# Side-chain changes in a minibinder against CDO

The target was a fibronectin type-III domain of human CDO (cell adhesion molecule-related/down-regulated by oncogenes).

Target sequence: PITGPHIAYTEAVSDTQIMLKWTYIPSSNNNTPIQGFYIYYRPTDSDNDSDYKRDVVEGSKQWHMIGHLQPETSYDIKMQCFNEGGESEFSNVMICETKVK

Starting binder: MKSKLDKFFEDPTLAFEFFDEIGAMDEAIEYYRNEKKREESREKFKKKYGKEIEEFLKKKASQ

Structure prediction before any mutation:
């Protein structure tokens, strides 16, 4: 099993961008390098899990800028890491609202 | 020269790349979190990191 990352913070940096930074602490039993991270985001008022969009980030990164978001909109954000063996548990879920236009 | 540094602070993705490279992400985070002090923070960053920012931007421009 792959240990999931922890989102340390999110920050709305503009009306269309949210930055997130995370920590990843592999379990003592799992030294397989991760290939990357999946970052999921959807409007918080969405009732539909299929509304999640996904960004893919290289495993060496510890932060990411989600872009092309709508102004004044609250987003649910979660993530997981992956390797050839599969996907990790999901991180904590963060809620972050973009700025006014 | 003024426009390069000013545009740097107006591009959050570029700014976070720089501060990550030099190991000072907490400073970038505080900058975007504290809108009231952004002008003051820009002056401090120009004095403290101005040369490094210019070198970073030259490197990015050359790919």
């Amino acid at each position: 099993p792959i240990t999931g990352p922890h989102i340390a913070y999110t920050e709305a940096v503009s009306d269309t961008q949210i930055m997130l930074k995370w920590t990843y602490i592999p379990s003592s039993n799992n030294n397989t390098p991760i290939q990357g991270f999946y970052i999921y985001y959807r409007p918080t008022d969405s009732d539909n899990d299929s509304d999640y969009k996904r960004d893919v980030v290289e495993g060496s990164k510890q932060w990411h800028m989600i872009g092309h978001l709508q102004p004044e909109t609250s987003y649910d954000i979660k993530m997981q890491c992956f390797n050839e063996g599969g996907e990790s548990e999901f991180s904590n879920v963060m809620i972050c609202e973009t700025k006014v236009k | 020269m003024k426009s390069k540094l000013d545009k740097f602070f107006e591009d959050p993705t570029l700014a976070f790349e720089f501060f990550d490279e030099i190991g000072a992400m907490d400073e970038a985070i505080e900058y975007y979190r504290n809108e009231k002090k952004r002008e003051e923070s820009r002056e401090k960053f120009k004095k403290k990191y101005g040369k490094e920012i210019e070198e970073f931007l030259k490197k990015k421009a050359s790919q």

Binding was never measured, so every structure and outcome here is a computational prediction.

## Helix 2 and the patch around target Val13 and Trp63

The starting binder served as the first template, the design to beat. With threonine in place of its Phe16, predicted binding was far weaker. The phenylalanine had rested against target Val13, Met19, Trp63 and Met65, and without it no reliable bound pose emerged. A small, polar threonine probably could not cover that hydrophobic patch.

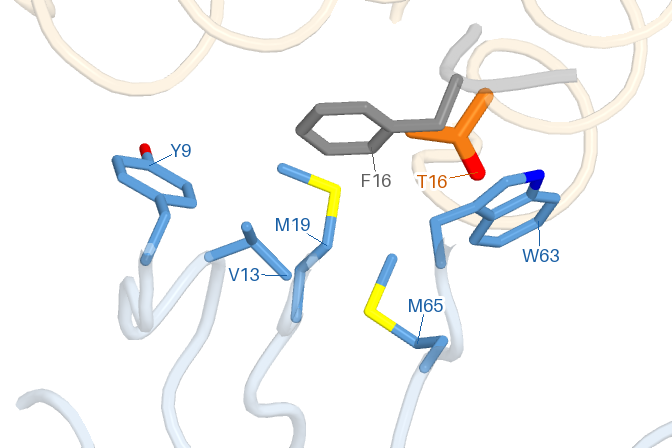
Threonine (orange) in place of binder Phe16 (gray), with target Tyr9, Val13, Met19, Trp63 and Met65 (blue). Here and below, any dashes link polar atoms that lie close in one sampled model; a bond that most other predictions lack is treated as absent in the text.

A variant with glycine in place of Pro12, lysine in place of Ile22 and phenylalanine in place of Tyr32 came out far behind in the prediction. Binder Pro12 and Tyr32 had both touched target Val13, while Ile22 had no consistent target partner. The variant could not be placed with confidence. Glycine may have loosened helix 2, but any of the changes could have contributed.

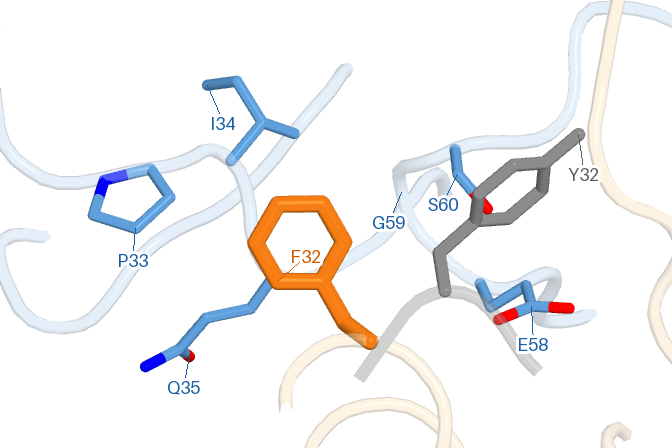
Phenylalanine in place of binder Tyr32, with the old binder overlaid on the new pose near target Pro33, Ile34, Gln35 and Glu58.

Methionine in place of Asp20 was predicted to be strongly deleterious. The aspartate had leaned on target Trp63 and hydrogen-bonded to it, whereas the variant had no clear pose. Methionine accepts hydrogen bonds poorly, which suggested that the polar interaction mattered here.

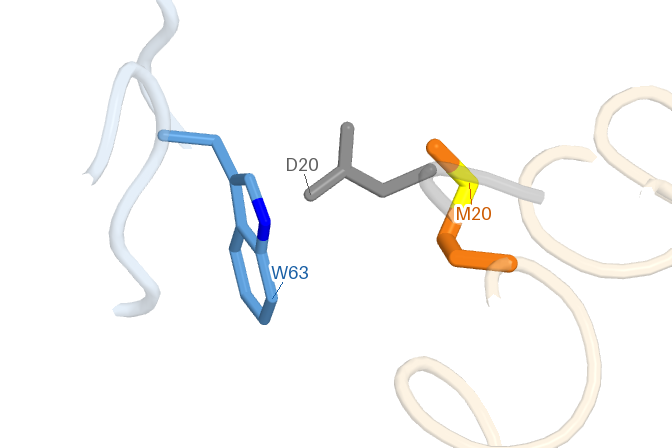
Methionine in place of binder Asp20, with target Trp63.

## Helix 3 and the target's strands

Histidine in place of Arg33 was predicted to be roughly neutral, and the template kept its arginine. Both side chains lay against target Glu11, but histidine traded the salt bridge for a hydrogen bond. Either interaction apparently satisfied the glutamate.

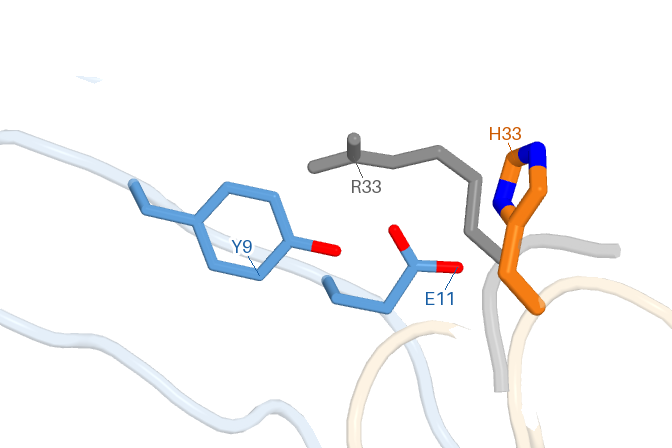
Histidine in place of binder Arg33, with target Tyr9 and Glu11.

Combining glycine in place of Pro12 with leucine in place of both Met25 and Ile29 made predicted binding much weaker. The original residues had met target Val13, Trp63 and Tyr9, respectively, and the variant found no convincing position. Both variants carrying Gly12 had now fared badly, though neither isolated it.

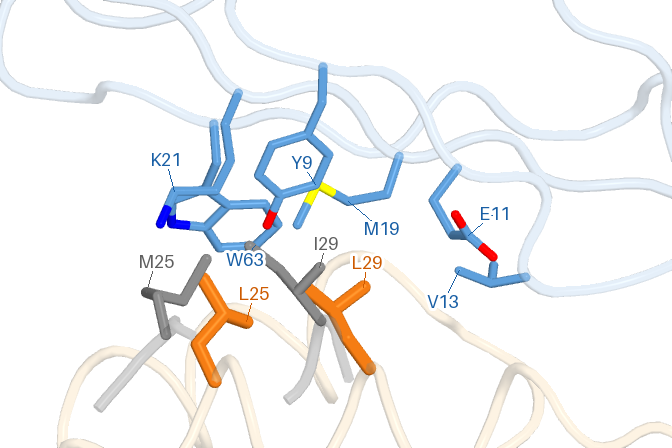
Leucine in place of binder Met25 and Ile29, with target residues including Tyr9, Met19 and Trp63.

Leucine in place of Lys7, valine in place of Ile29 and threonine in place of Ser41 together came out slightly ahead in the prediction, and this variant became the template. The smaller valine preserved isoleucine's contact with target Tyr9. Binder positions 7 and 41 made no lasting target contact before or after, so the contacts left the gain unexplained.

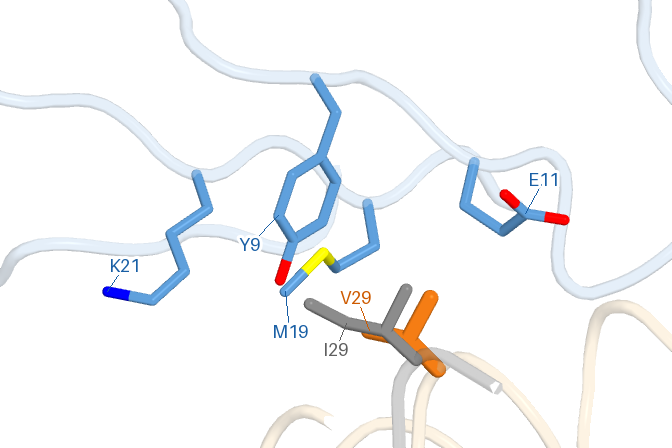
Valine in place of binder Ile29, with target Tyr9, Glu11, Met19 and Lys21.

With phenylalanine in place of Met25, predicted binding was slightly stronger, and the change was kept. Methionine had reached only target Trp63, while the ring also met target Met19 and Lys21. Its broad, nonpolar face probably covered more of the strand surface, perhaps including the hydrocarbon stem of the lysine.

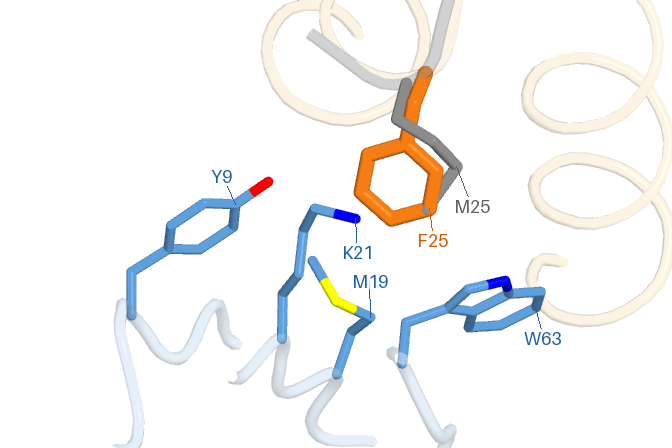
Phenylalanine in place of binder Met25, with target Tyr9, Met19, Lys21 and Trp63.

## The loop and helices behind the interface

Asparagine in place of Lys36 came out about level in the prediction and was not adopted. Neither residue engaged the target steadily from this binder loop, so the lost positive charge seemed to matter little.

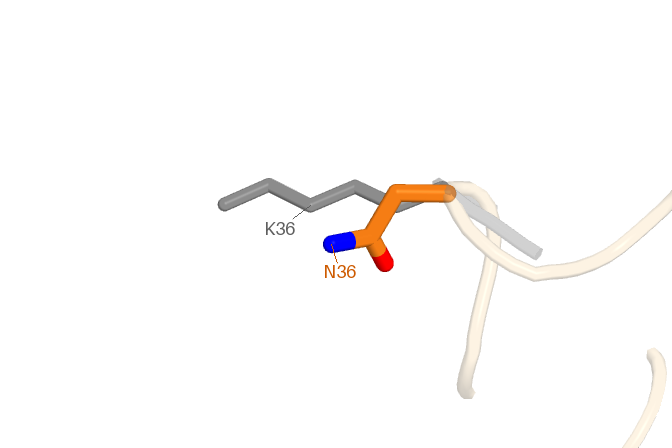
Asparagine in place of binder Lys36, with no target residue close enough to draw.

Leucine in place of Phe8, threonine in place of Ala15 and alanine in place of Ser62 were jointly predicted to be slightly beneficial, and all entered the template. These positions, in binder helices 1, 2 and 4, had no regular target contacts in either version. Elsewhere, binder Glu35 stopped packing against target Lys99, which offered no obvious reason for the gain.

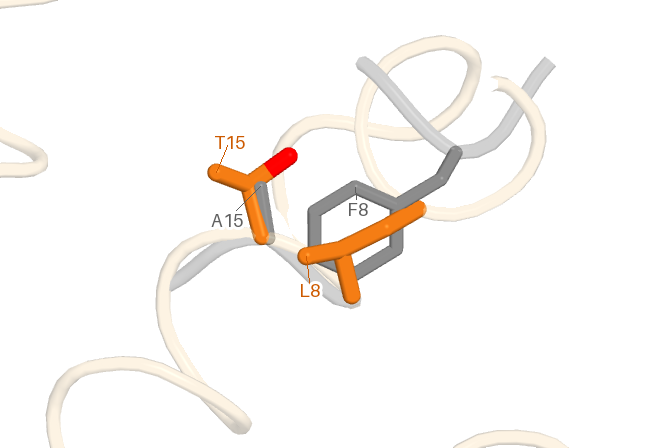
Leucine in place of binder Phe8 and threonine in place of Ala15, with no target residue nearby.

Restoring phenylalanine in place of Leu8 weakened predicted binding, so leucine stayed. This reversal isolated position 8 and supported a role for leucine in the preceding gain. Since neither side chain consistently touched the target, the effect may have come through the packing of the binder's own helices.

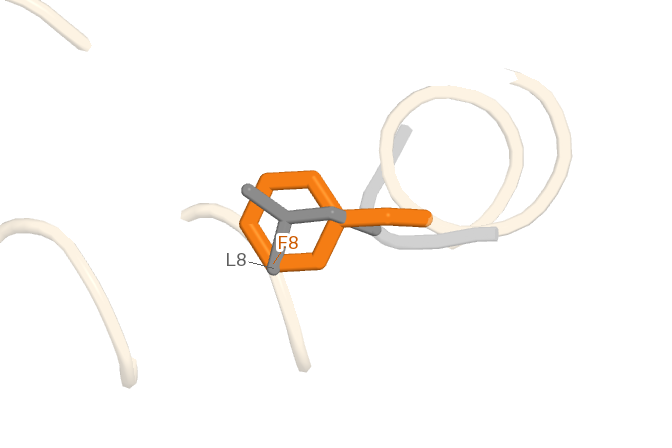
Phenylalanine in place of binder Leu8, with no target residue in range.

## The central patch and its surroundings

A variant carrying methionine in place of Phe16, tyrosine in place of Phe25 and valine in place of Asp26 came out far behind in the prediction. Both phenylalanines had pressed against target Met19 and Trp63, among other residues, whereas Asp26 had only grazed target Tyr9. No trustworthy pose remained. Losing one ring and adding a hydroxyl to the other could have disturbed the hydrophobic patch, but the effects could not be separated.

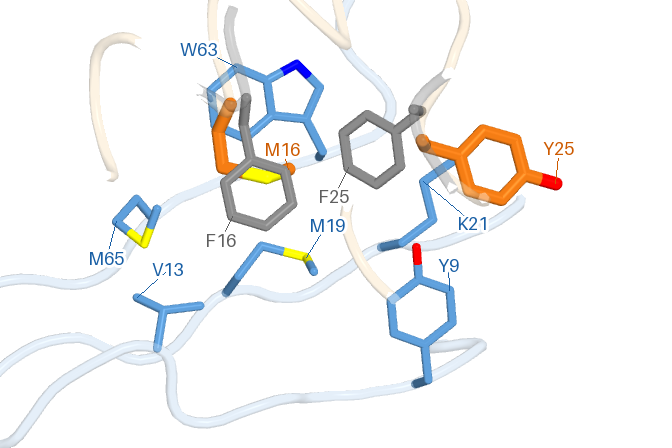
Methionine in place of binder Phe16 and tyrosine in place of Phe25, with target residues including Val13, Met19, Trp63 and Met65.

Aspartate in place of Glu10 gave slightly stronger predicted binding and was carried forward. The change shortened a helix 1 side chain while keeping its negative charge. Neither residue had a steady partner on the target, leaving the reason unclear.

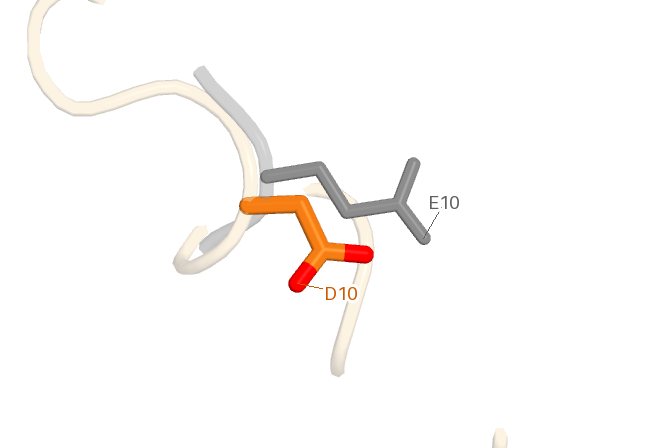
Aspartate in place of binder Glu10, with no target residue near enough to show.

With glutamate in place of Phe25, glutamine in place of Glu35 and tyrosine in place of Arg38, predicted binding was far weaker. In this template, Phe25 spanned target Tyr9, Met19, Lys21 and Trp63. Binder Glu35 formed a salt bridge with target Lys99, while binder Arg38 held a like charge near that lysine. The variant's placement was uncertain. Putting a charge on the hydrophobic patch and removing the salt bridge plausibly outweighed any relief from repulsion.

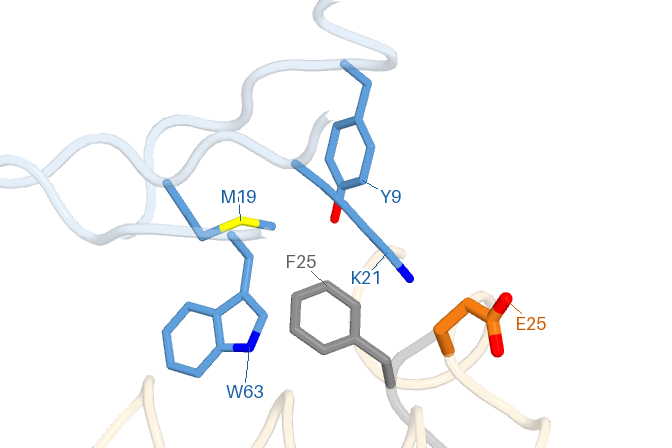
Glutamate in place of binder Phe25, with target Tyr9, Met19, Lys21 and Trp63.

Tryptophan in place of both Phe16 and Val29, along with leucine in place of Asp20, was predicted to be highly deleterious. Phe16 had covered the central patch, Val29 had touched target Tyr9, and Asp20 had hydrogen-bonded to target Trp63. The variant yielded no dependable complex. The bulky tryptophans may have crowded the interface, and leucine's side chain could not supply the hydrogen bond.

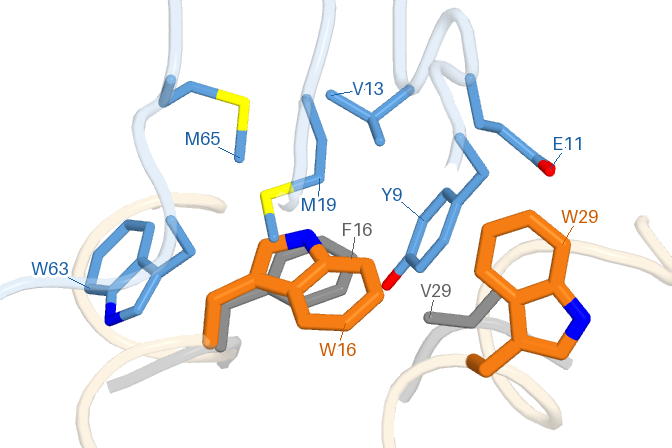
Tryptophan in place of binder Phe16 and Val29, with target residues including Tyr9, Val13, Met19 and Trp63.

Methionine in place of Phe25, isoleucine in place of Val29 and lysine in place of Arg33 came out behind in the prediction, leaving the template unchanged. Methionine kept only target Trp63 among the ring's partners, and isoleucine still met target Tyr9. Lysine merely brushed target Tyr9 and Glu11, without arginine's salt bridge. Elsewhere, binder Asp20 regained packing against target Trp63, while binder Tyr32 lost a backbone hydrogen bond with target Lys99. Reduced coverage and lost polar contacts may both have contributed.

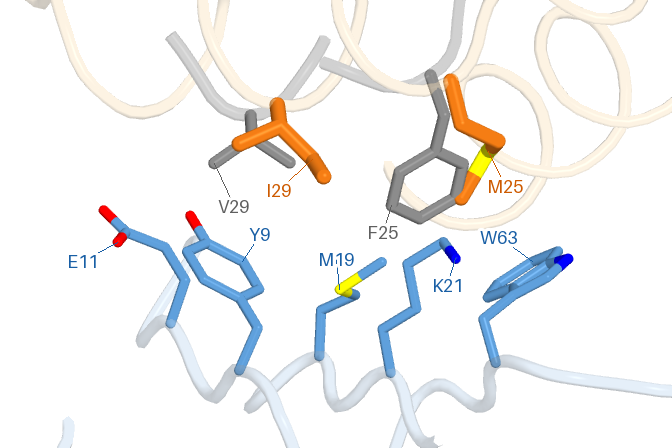
Methionine in place of binder Phe25 and isoleucine in place of Val29, with target Tyr9, Glu11, Met19, Lys21 and Trp63.

## The whole interface

The best design carried Leu7, Leu8, Asp10, Thr15, Phe25, Val29, Thr41 and Ala62. Although each step was slight, it came out far ahead of the starting binder in the prediction, with moderate confidence in its interface.

Final binder: MKSKLDLLFDDPTLTFEFFDEIGAFDEAVEYYRNEKKREETREKFKKKYGKEIEEFLKKKAAQ

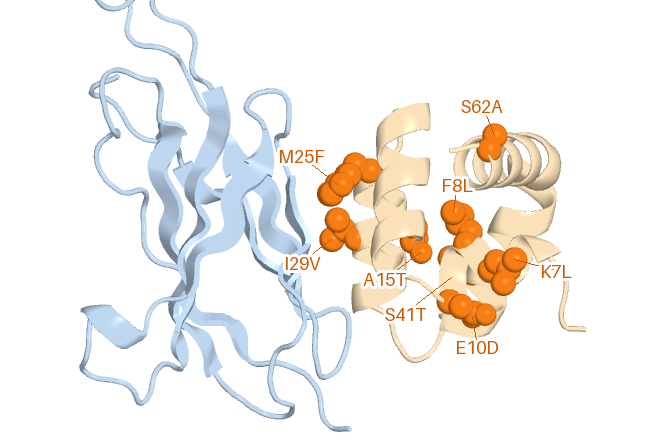
The final complex, with the target in pale blue, the binder in pale orange and side chains that differ from the start as orange spheres.

The predictions favored phenylalanine at binder positions 16 and 25, covering the hydrophobic surface around target Met19 and Trp63. Around those rings, the best design kept Pro12 and Tyr32 against target Val13, Glu17 against target Trp63, and a compact, branched side chain at position 29 against target Tyr9. Away from the interface, leucine was preferred to phenylalanine at binder position 8.

They also favored polar partners: aspartate at binder position 20 to hydrogen-bond with target Trp63, and arginine or histidine at position 33 for target Glu11. Binder Glu35 paired with target Lys99, though it was never tested alone.

The clearest changes to avoid were threonine at binder position 16 and methionine at 20. Glycine at 12, a charge at 25 and tryptophans at 16 and 29 also looked risky, but the predictions disfavored them only in combination with other changes.